# Substitutions in a minibinder against UPF0102 protein HED60_18830

The target is UPF0102 protein HED60_18830 from Planctomycetales.

Target sequence: MRRWMQLLMRGPDRAVTLGARGERAAASHLKHTGYRILAKNLRSRFGEIDLLAEHRPSGTIIIVEVKTMRSEDPPPEVHVDHHKRRKLSALASQLVKRYRLEDRPVRFDVIGIVWPEGEKQPSRLTHHEAAFESTL

Starting binder sequence: MDDLNLDPETRAEARELLAMYTSAYRGTLRSFRRFRARVRAAGGRMTPRERARYRDYLLSIRSNARLARHEAEELAQ

Co-folded model of the target and the binder:
Amino acid sequence: MRRWMQLLMRGPDRAVTLGARGERAAASHLKHTGYRILAKNLRSRFGEIDLLAEHRPSGTIIIVEVKTMRSEDPPPEVHVDHHKRRKLSALASQLVKRYRLEDRPVRFDVIGIVWPEGEKQPSRLTHHEAAFESTL
Amino acid sequence: MDDLNLDPETRAEARELLAMYTSAYRGTLRSFRRFRARVRAAGGRMTPRERARYRDYLLSIRSNARLARHEAEELAQ
Repeated sequence: MRRWMQLLMRGPDRAVTLGARGERAAASHLKHTGYRILAKNLRSRFGEIDLLAEHRPSGTIIIVEVKTMRSEDPPPEVHVDHHKRRKLSALASQLVKRYRLEDRPVRFDVIGIVWPEGEKQPSRLTHHEAAFESTL
Repeated sequence: MDDLNLDPETRAEARELLAMYTSAYRGTLRSFRRFRARVRAAGGRMTPRERARYRDYLLSIRSNARLARHEAEELAQ
């Protein structure tokens, strides 16, 4: 059932947050590089997932965290702390079971975006595959 | 520092997480075995796409096993 006030809850104008701009850019990148977006901004008591995607060539289910910053110094951090990793892994397990994706490997990626103040497009987008494993 | 007994609520969460990671580990491992069988039946050589999927399976299985072990260790203390 659709909520009656969705238009009002979305916000009134084009002044979107830096994070929301970054997420849209990350989603666009994924669509153009062989991914299908399955869901956005998933929440549970275990945490939040920015983007859930399928890598169509390999069939891998991708949990994507988007990190957006205004400058390259310091660069977007690719490391995910252990507590967040633990909670995101639990959420991923719930989603895989709920949507009957148990036949698929699951991977955690980070997309780092640099979007300088006043720019209409990001100046850098870097897609780090398997970023959780690199933090070990 | 030696670990301490978990409170009841924290223990309940650890048990739930352990069950979830164990289920994911077993399911992913089953799927990985089927994937390997398909590769063998097709001659044993993997395409670049299949090699990427193979890597992703190994990472996923290892991650779930590590997470399950962590929860089990917490519950044993």

All structures and binding outcomes described here are computed, and none has been measured.

## L17F/A24F/Y57A

In the binder's first helix, Leu17 lies against target Phe46 and Ala24 grazes target Ser93. In the second, Tyr57 rests on target Pro105 and hydrogen-bonds to the target's Asp103 backbone. The candidate ranks worse than the starting design and cannot be placed reliably. Crowding by the phenylalanines or loss of the tyrosine ring could be responsible.

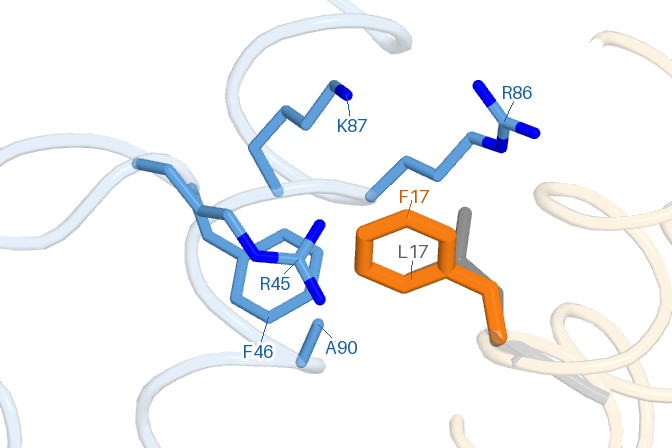
L17F overlaid on the starting pose near target Phe46, Arg86 and Ala90, with the old side chain gray, the new one orange and target residues blue. Only one of the repeated predictions is pictured each time, with dashes for its possible hydrogen bonds; some don't hold up in repeat predictions, and the text doesn't count them.

## H70Y

Binder His70, in the second helix, only brushes target His82 and Arg86. Predicted affinity is lower with tyrosine. No dependable pose emerges, so contacts offer no explanation.

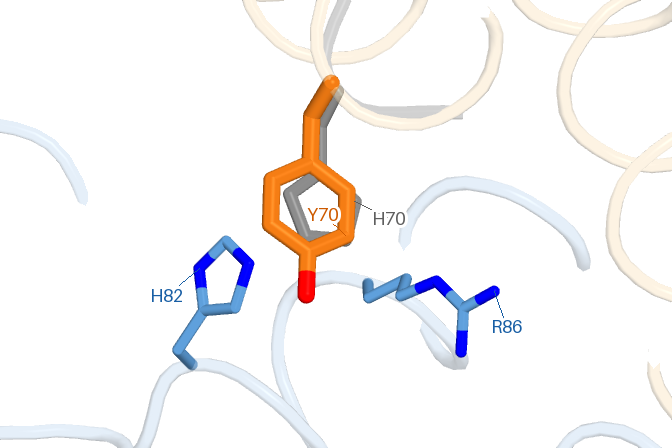
H70Y overlaid on the starting pose beside target His82 and Arg86.

## S60G/R62K/N64Q

Of these second-helix residues, Ser60 lightly touches target Val106, while Arg62 and Asn64 have no persistent target partner. The candidate ranks far better and becomes the incumbent. Contacts at the substituted positions are essentially unchanged, but binder Ser31 gains a hydrogen bond to the target's Asp103 side chain. Glycine may let the helix settle more snugly, although no substitution can be credited individually.

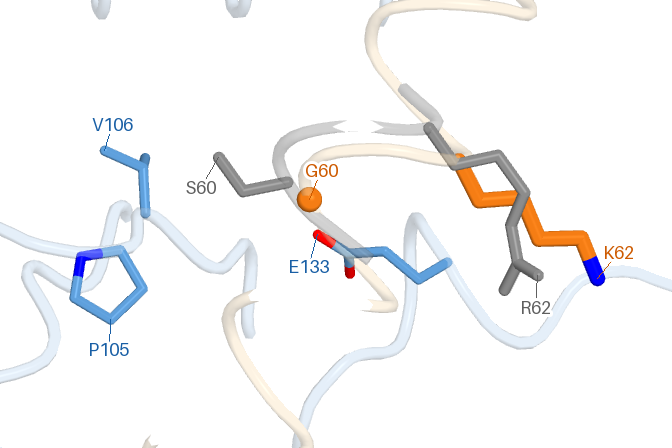
S60G and R62K near target Pro105, Val106 and Glu133.

## R38E/D56N/L59R

Binder Arg38 grazes target Asp103, and binder Leu59 leans on target Glu133. Between them in sequence, Asp56 forms a salt bridge with target Arg107, hydrogen-bonds to target Thr60 and contacts target Pro105. This combination scores far below the incumbent, and its placement is uncertain. Plausibly, asparagine forfeits the salt bridge while glutamate repels Asp103.

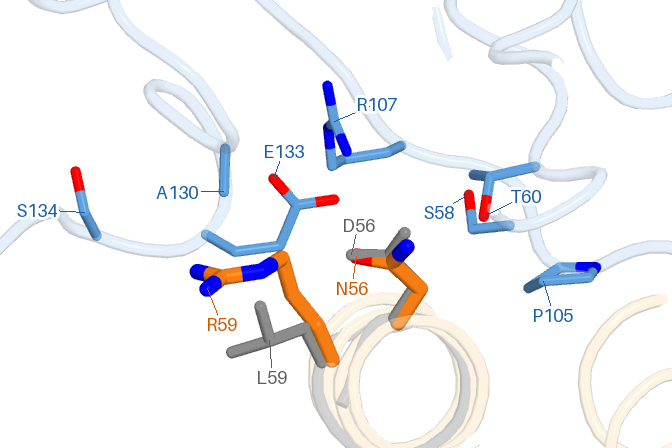
D56N and L59R overlaid on the incumbent's pose near target Thr60, Arg107 and Glu133.

## R36L

Arg36, in the binder's first helix, makes no lasting contact with the target. The candidate nevertheless ranks far worse. Leucine also stays clear of the target, so the interface does not explain the loss; an effect on the binder's own fold or charge is possible.

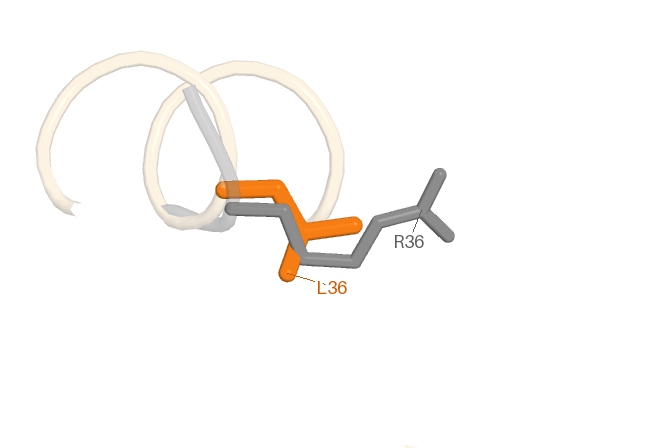
R36L, with no target residue close enough to draw.

## R49A/H70Y

Binder Arg49 rests against Pro57 in a target loop, and the incumbent's His70 touches and hydrogen-bonds to target His82. Predicted affinity is higher, and both substitutions are carried forward. Ala49 retains the proline contact, suggesting that a small side chain suffices. Tyr70 lies against target Arg86, and binder Arg66 gains contact with target Leu136. Because H70Y alone ranks worse in the starting design, its effect may depend on the background, or R49A may supply the gain.

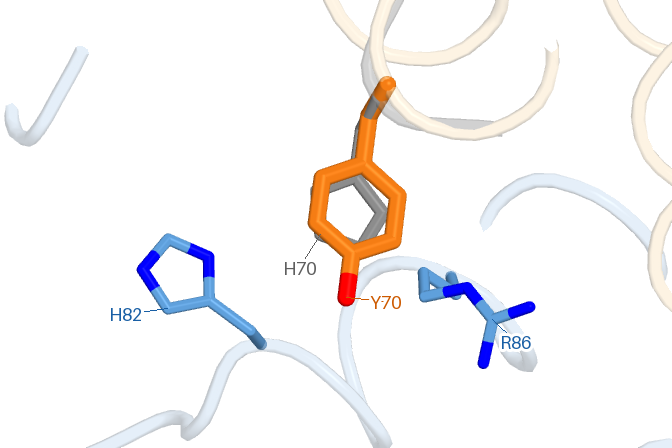
H70Y beside target His82 and Arg86.

## S31N/Y57F

Binder Ser31 hydrogen-bonds to both the backbone and side chain of target Asp103, while binder Tyr57 lies across target Arg104 and Pro105. The pair scores below the incumbent. Phe57 preserves the ring contacts, but Asn31 bonds to the target's Glu102 backbone instead, and binder Arg34 and Arg38 lose salt bridges to Asp103. Disruption of this polar network is the likely cost.

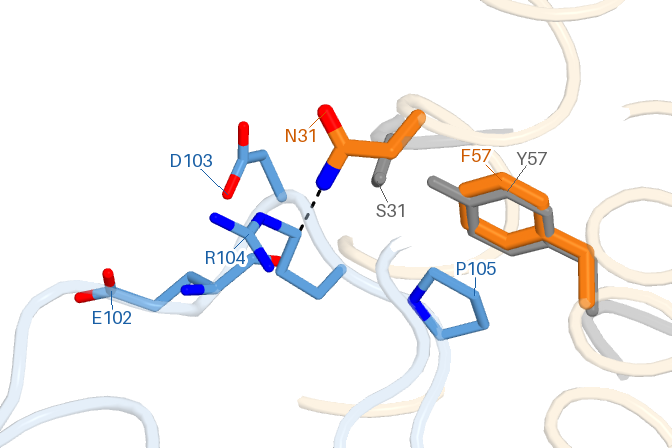
S31N and Y57F beside target Glu102, Asp103, Arg104 and Pro105.

## R38H/E71Q

Both binder residues form salt bridges in the incumbent, Arg38 with target Asp103 and Glu71 with target Arg86. Predicted affinity is far lower, and no reliable complex is obtained. Largely neutral replacements probably sacrifice charge pairing at both ends of the interface.

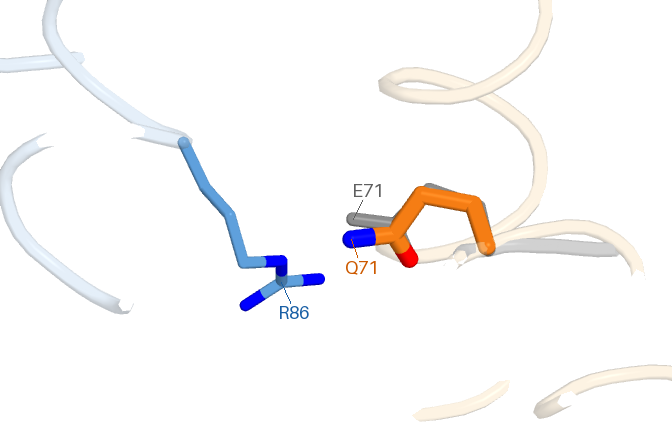
E71Q overlaid on the incumbent's pose beside target Arg86.

## R34K

Arg34, in the binder's first helix, pairs with target Asp103. The candidate ranks about level with the incumbent, which is retained. Lysine keeps the salt bridge, although binder Ser31 loses its bond to the Asp103 side chain and binder Arg38 loses its salt bridge. Either positive residue appears adequate at position 34.

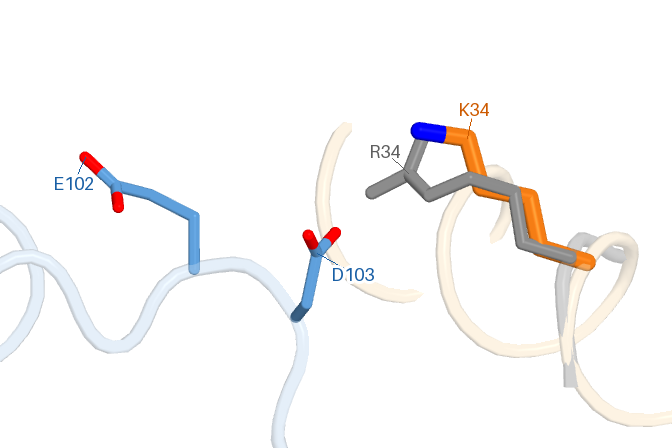
R34K beside target Glu102 and Asp103.

## E13A/R55L

Binder Glu13 forms a salt bridge with target Lys87, whereas binder Arg55 sits near the like-charged target Arg107. The candidate scores far below the incumbent. It adopts a different pose, with Ala13 against target Arg86 and Leu55 lacking a consistent partner. Losing the salt bridge may outweigh any relief of repulsion.

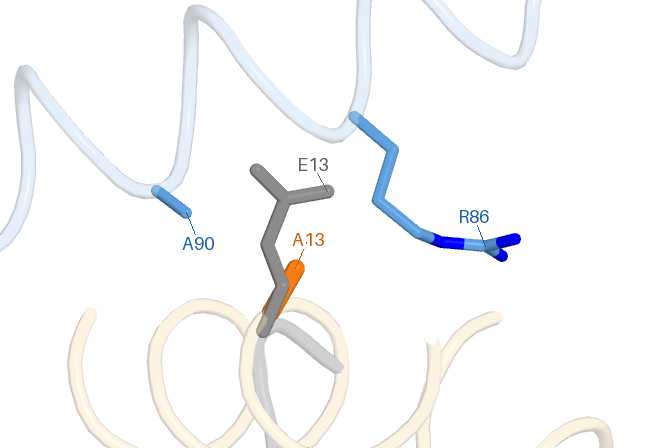
E13A near target Arg86 and Ala90, with the incumbent overlaid on the candidate's pose.

## R53L

Arg53, in the binder's second helix, hydrogen-bonds to the backbones of target Ser58 and Asp103 and contacts target Pro105, close to the target's positive Arg104. With leucine the design ranks far worse and has no trustworthy pose. Arginine likely ties the target loops together through hydrogen bonds that leucine cannot supply.

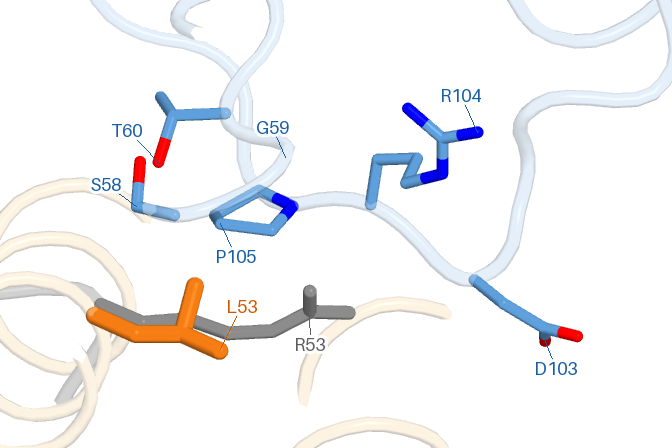
R53L among target Ser58, Asp103, Arg104 and Pro105.

## Y21F

Binder Tyr21 lies on a target helix at Arg86, Ser89 and Ala90, hydrogen-bonding to the Arg86 backbone. Predicted affinity is higher, making this candidate the incumbent. Phenylalanine keeps the packing without the hydrogen bond, and binder Arg55 no longer sits close to target Arg107. The hydroxyl's bond may not repay the cost of removing it from water.

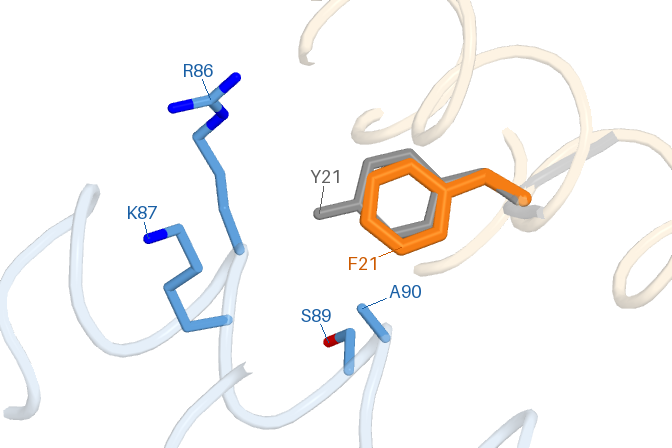
Y21F against target Arg86, Ser89 and Ala90.

## R34W

In this incumbent, binder Arg34 makes only glancing contact with target Asp103. The candidate ranks far worse, with no convincing placement. Since lysine is tolerated, tryptophan's bulk or lack of positive charge is the probable cause.

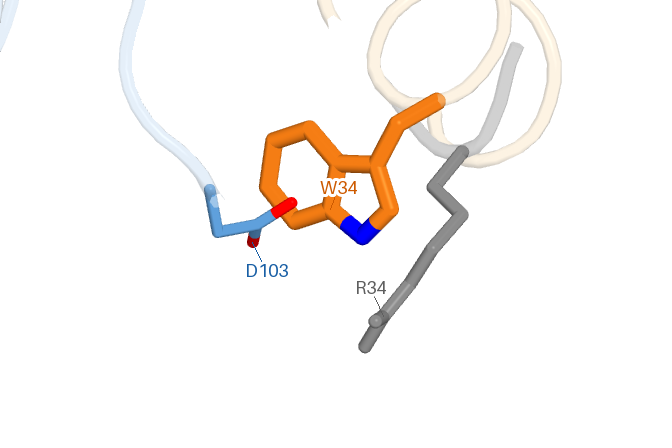
R34W overlaid on the incumbent's pose beside target Asp103.

## Y57V

Binder Tyr57 covers target Arg104 and Pro105 and here hydrogen-bonds to the target's Asp103 backbone. Valine scores far below it and leaves the pose unresolved. This short, branched residue probably cannot span the loop as a ring does, and it favors helices less.

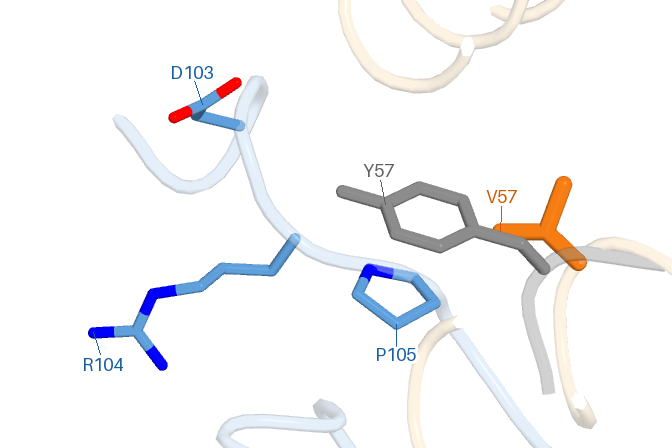
Y57V overlaid on the incumbent's pose near target Asp103, Arg104 and Pro105.

## S31E/D56S/Y70R

Binder Ser31 bonds to target Asp103, Asp56 engages target Thr60 and Arg107, and Tyr70 rests on target His82 and Arg86. Predicted affinity is far lower. The pose shifts: Glu31 touches Asp103 without hydrogen bonds, Ser56 keeps Thr60 but loses the salt bridge, and Arg70 retains only His82. Binder Tyr57 also leaves target Arg104. Each substitution plausibly worsens charge complementarity.

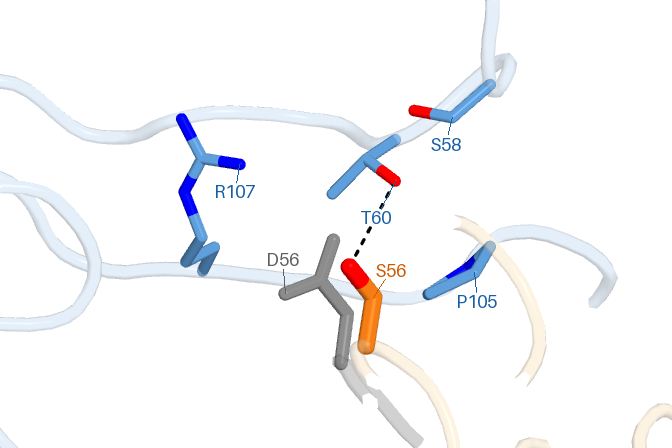
D56S near target Thr60, Pro105 and Arg107.

## R34F/Y70F/E71F

Binder Arg34 skims target Asp103, Tyr70 contacts target His82 and Arg86, and Glu71 pairs with that same arginine. The candidate ranks far worse and is not placed with confidence. Phenylalanine probably suits these charged surroundings poorly, though the individual effects cannot be separated.

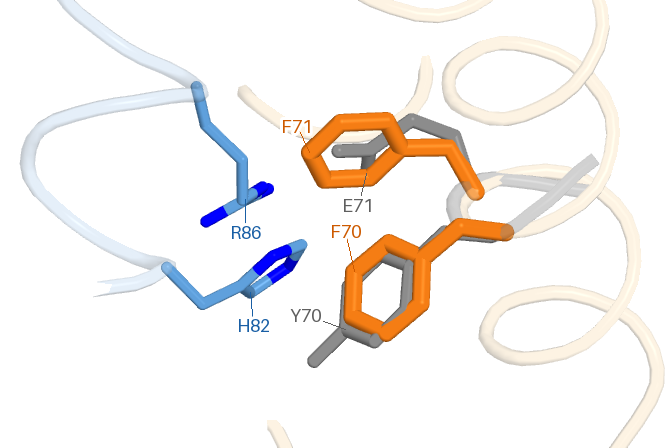
Y70F and E71F overlaid on the incumbent's pose near target His82 and Arg86.

## Final design

The best design is the Y21F candidate, which carries Y21F/R49A/S60G/R62K/N64Q/H70Y. It ranks far better than the starting design, and its interface is predicted with confidence.

Final binder sequence: MDDLNLDPETRAEARELLAMFTSAYRGTLRSFRRFRARVRAAGGRMTPAERARYRDYLLGIKSQARLARYEAEELAQ

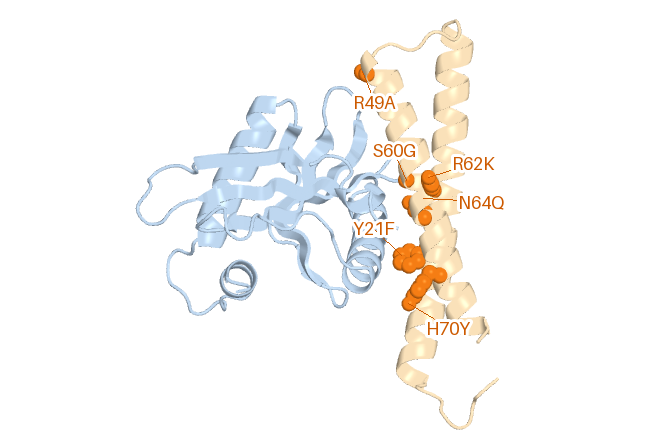
The final complex, with the target pale blue, the binder pale orange and side chains that differ from the start shown as orange spheres.

## What the predictions favor

On the target's helical side, the predictions favor a nonpolar ring at binder position 21, against target Arg86, Ser89 and Ala90. Binder Leu17 and Met20 cover target Phe46, and Leu67 and Tyr70 adjoin target Arg86. Around this patch, binder Glu13, Glu16 and Glu71 pair with target Lys87, Arg45 and Arg86, respectively, although none is tested alone.

At the target loop spanning Asp103 to Pro105, the best-supported binder residues are Arg53 for backbone hydrogen bonds, a ring such as Tyr57, and arginine or lysine at position 34. Combined substitutions also point to keeping the binder's small, polar Ser31, its positive Arg38 and its Asp56, which pairs with target Arg107. Small residues are accommodated at binder positions 49 and 60.

The predictions disfavor neutralizing the binder's salt bridges, placing acids near target Asp103, shrinking position 57, and exchanging arginine at 34, 36 or 53 for a hydrophobic residue, even where that arginine has little or no contact with the target.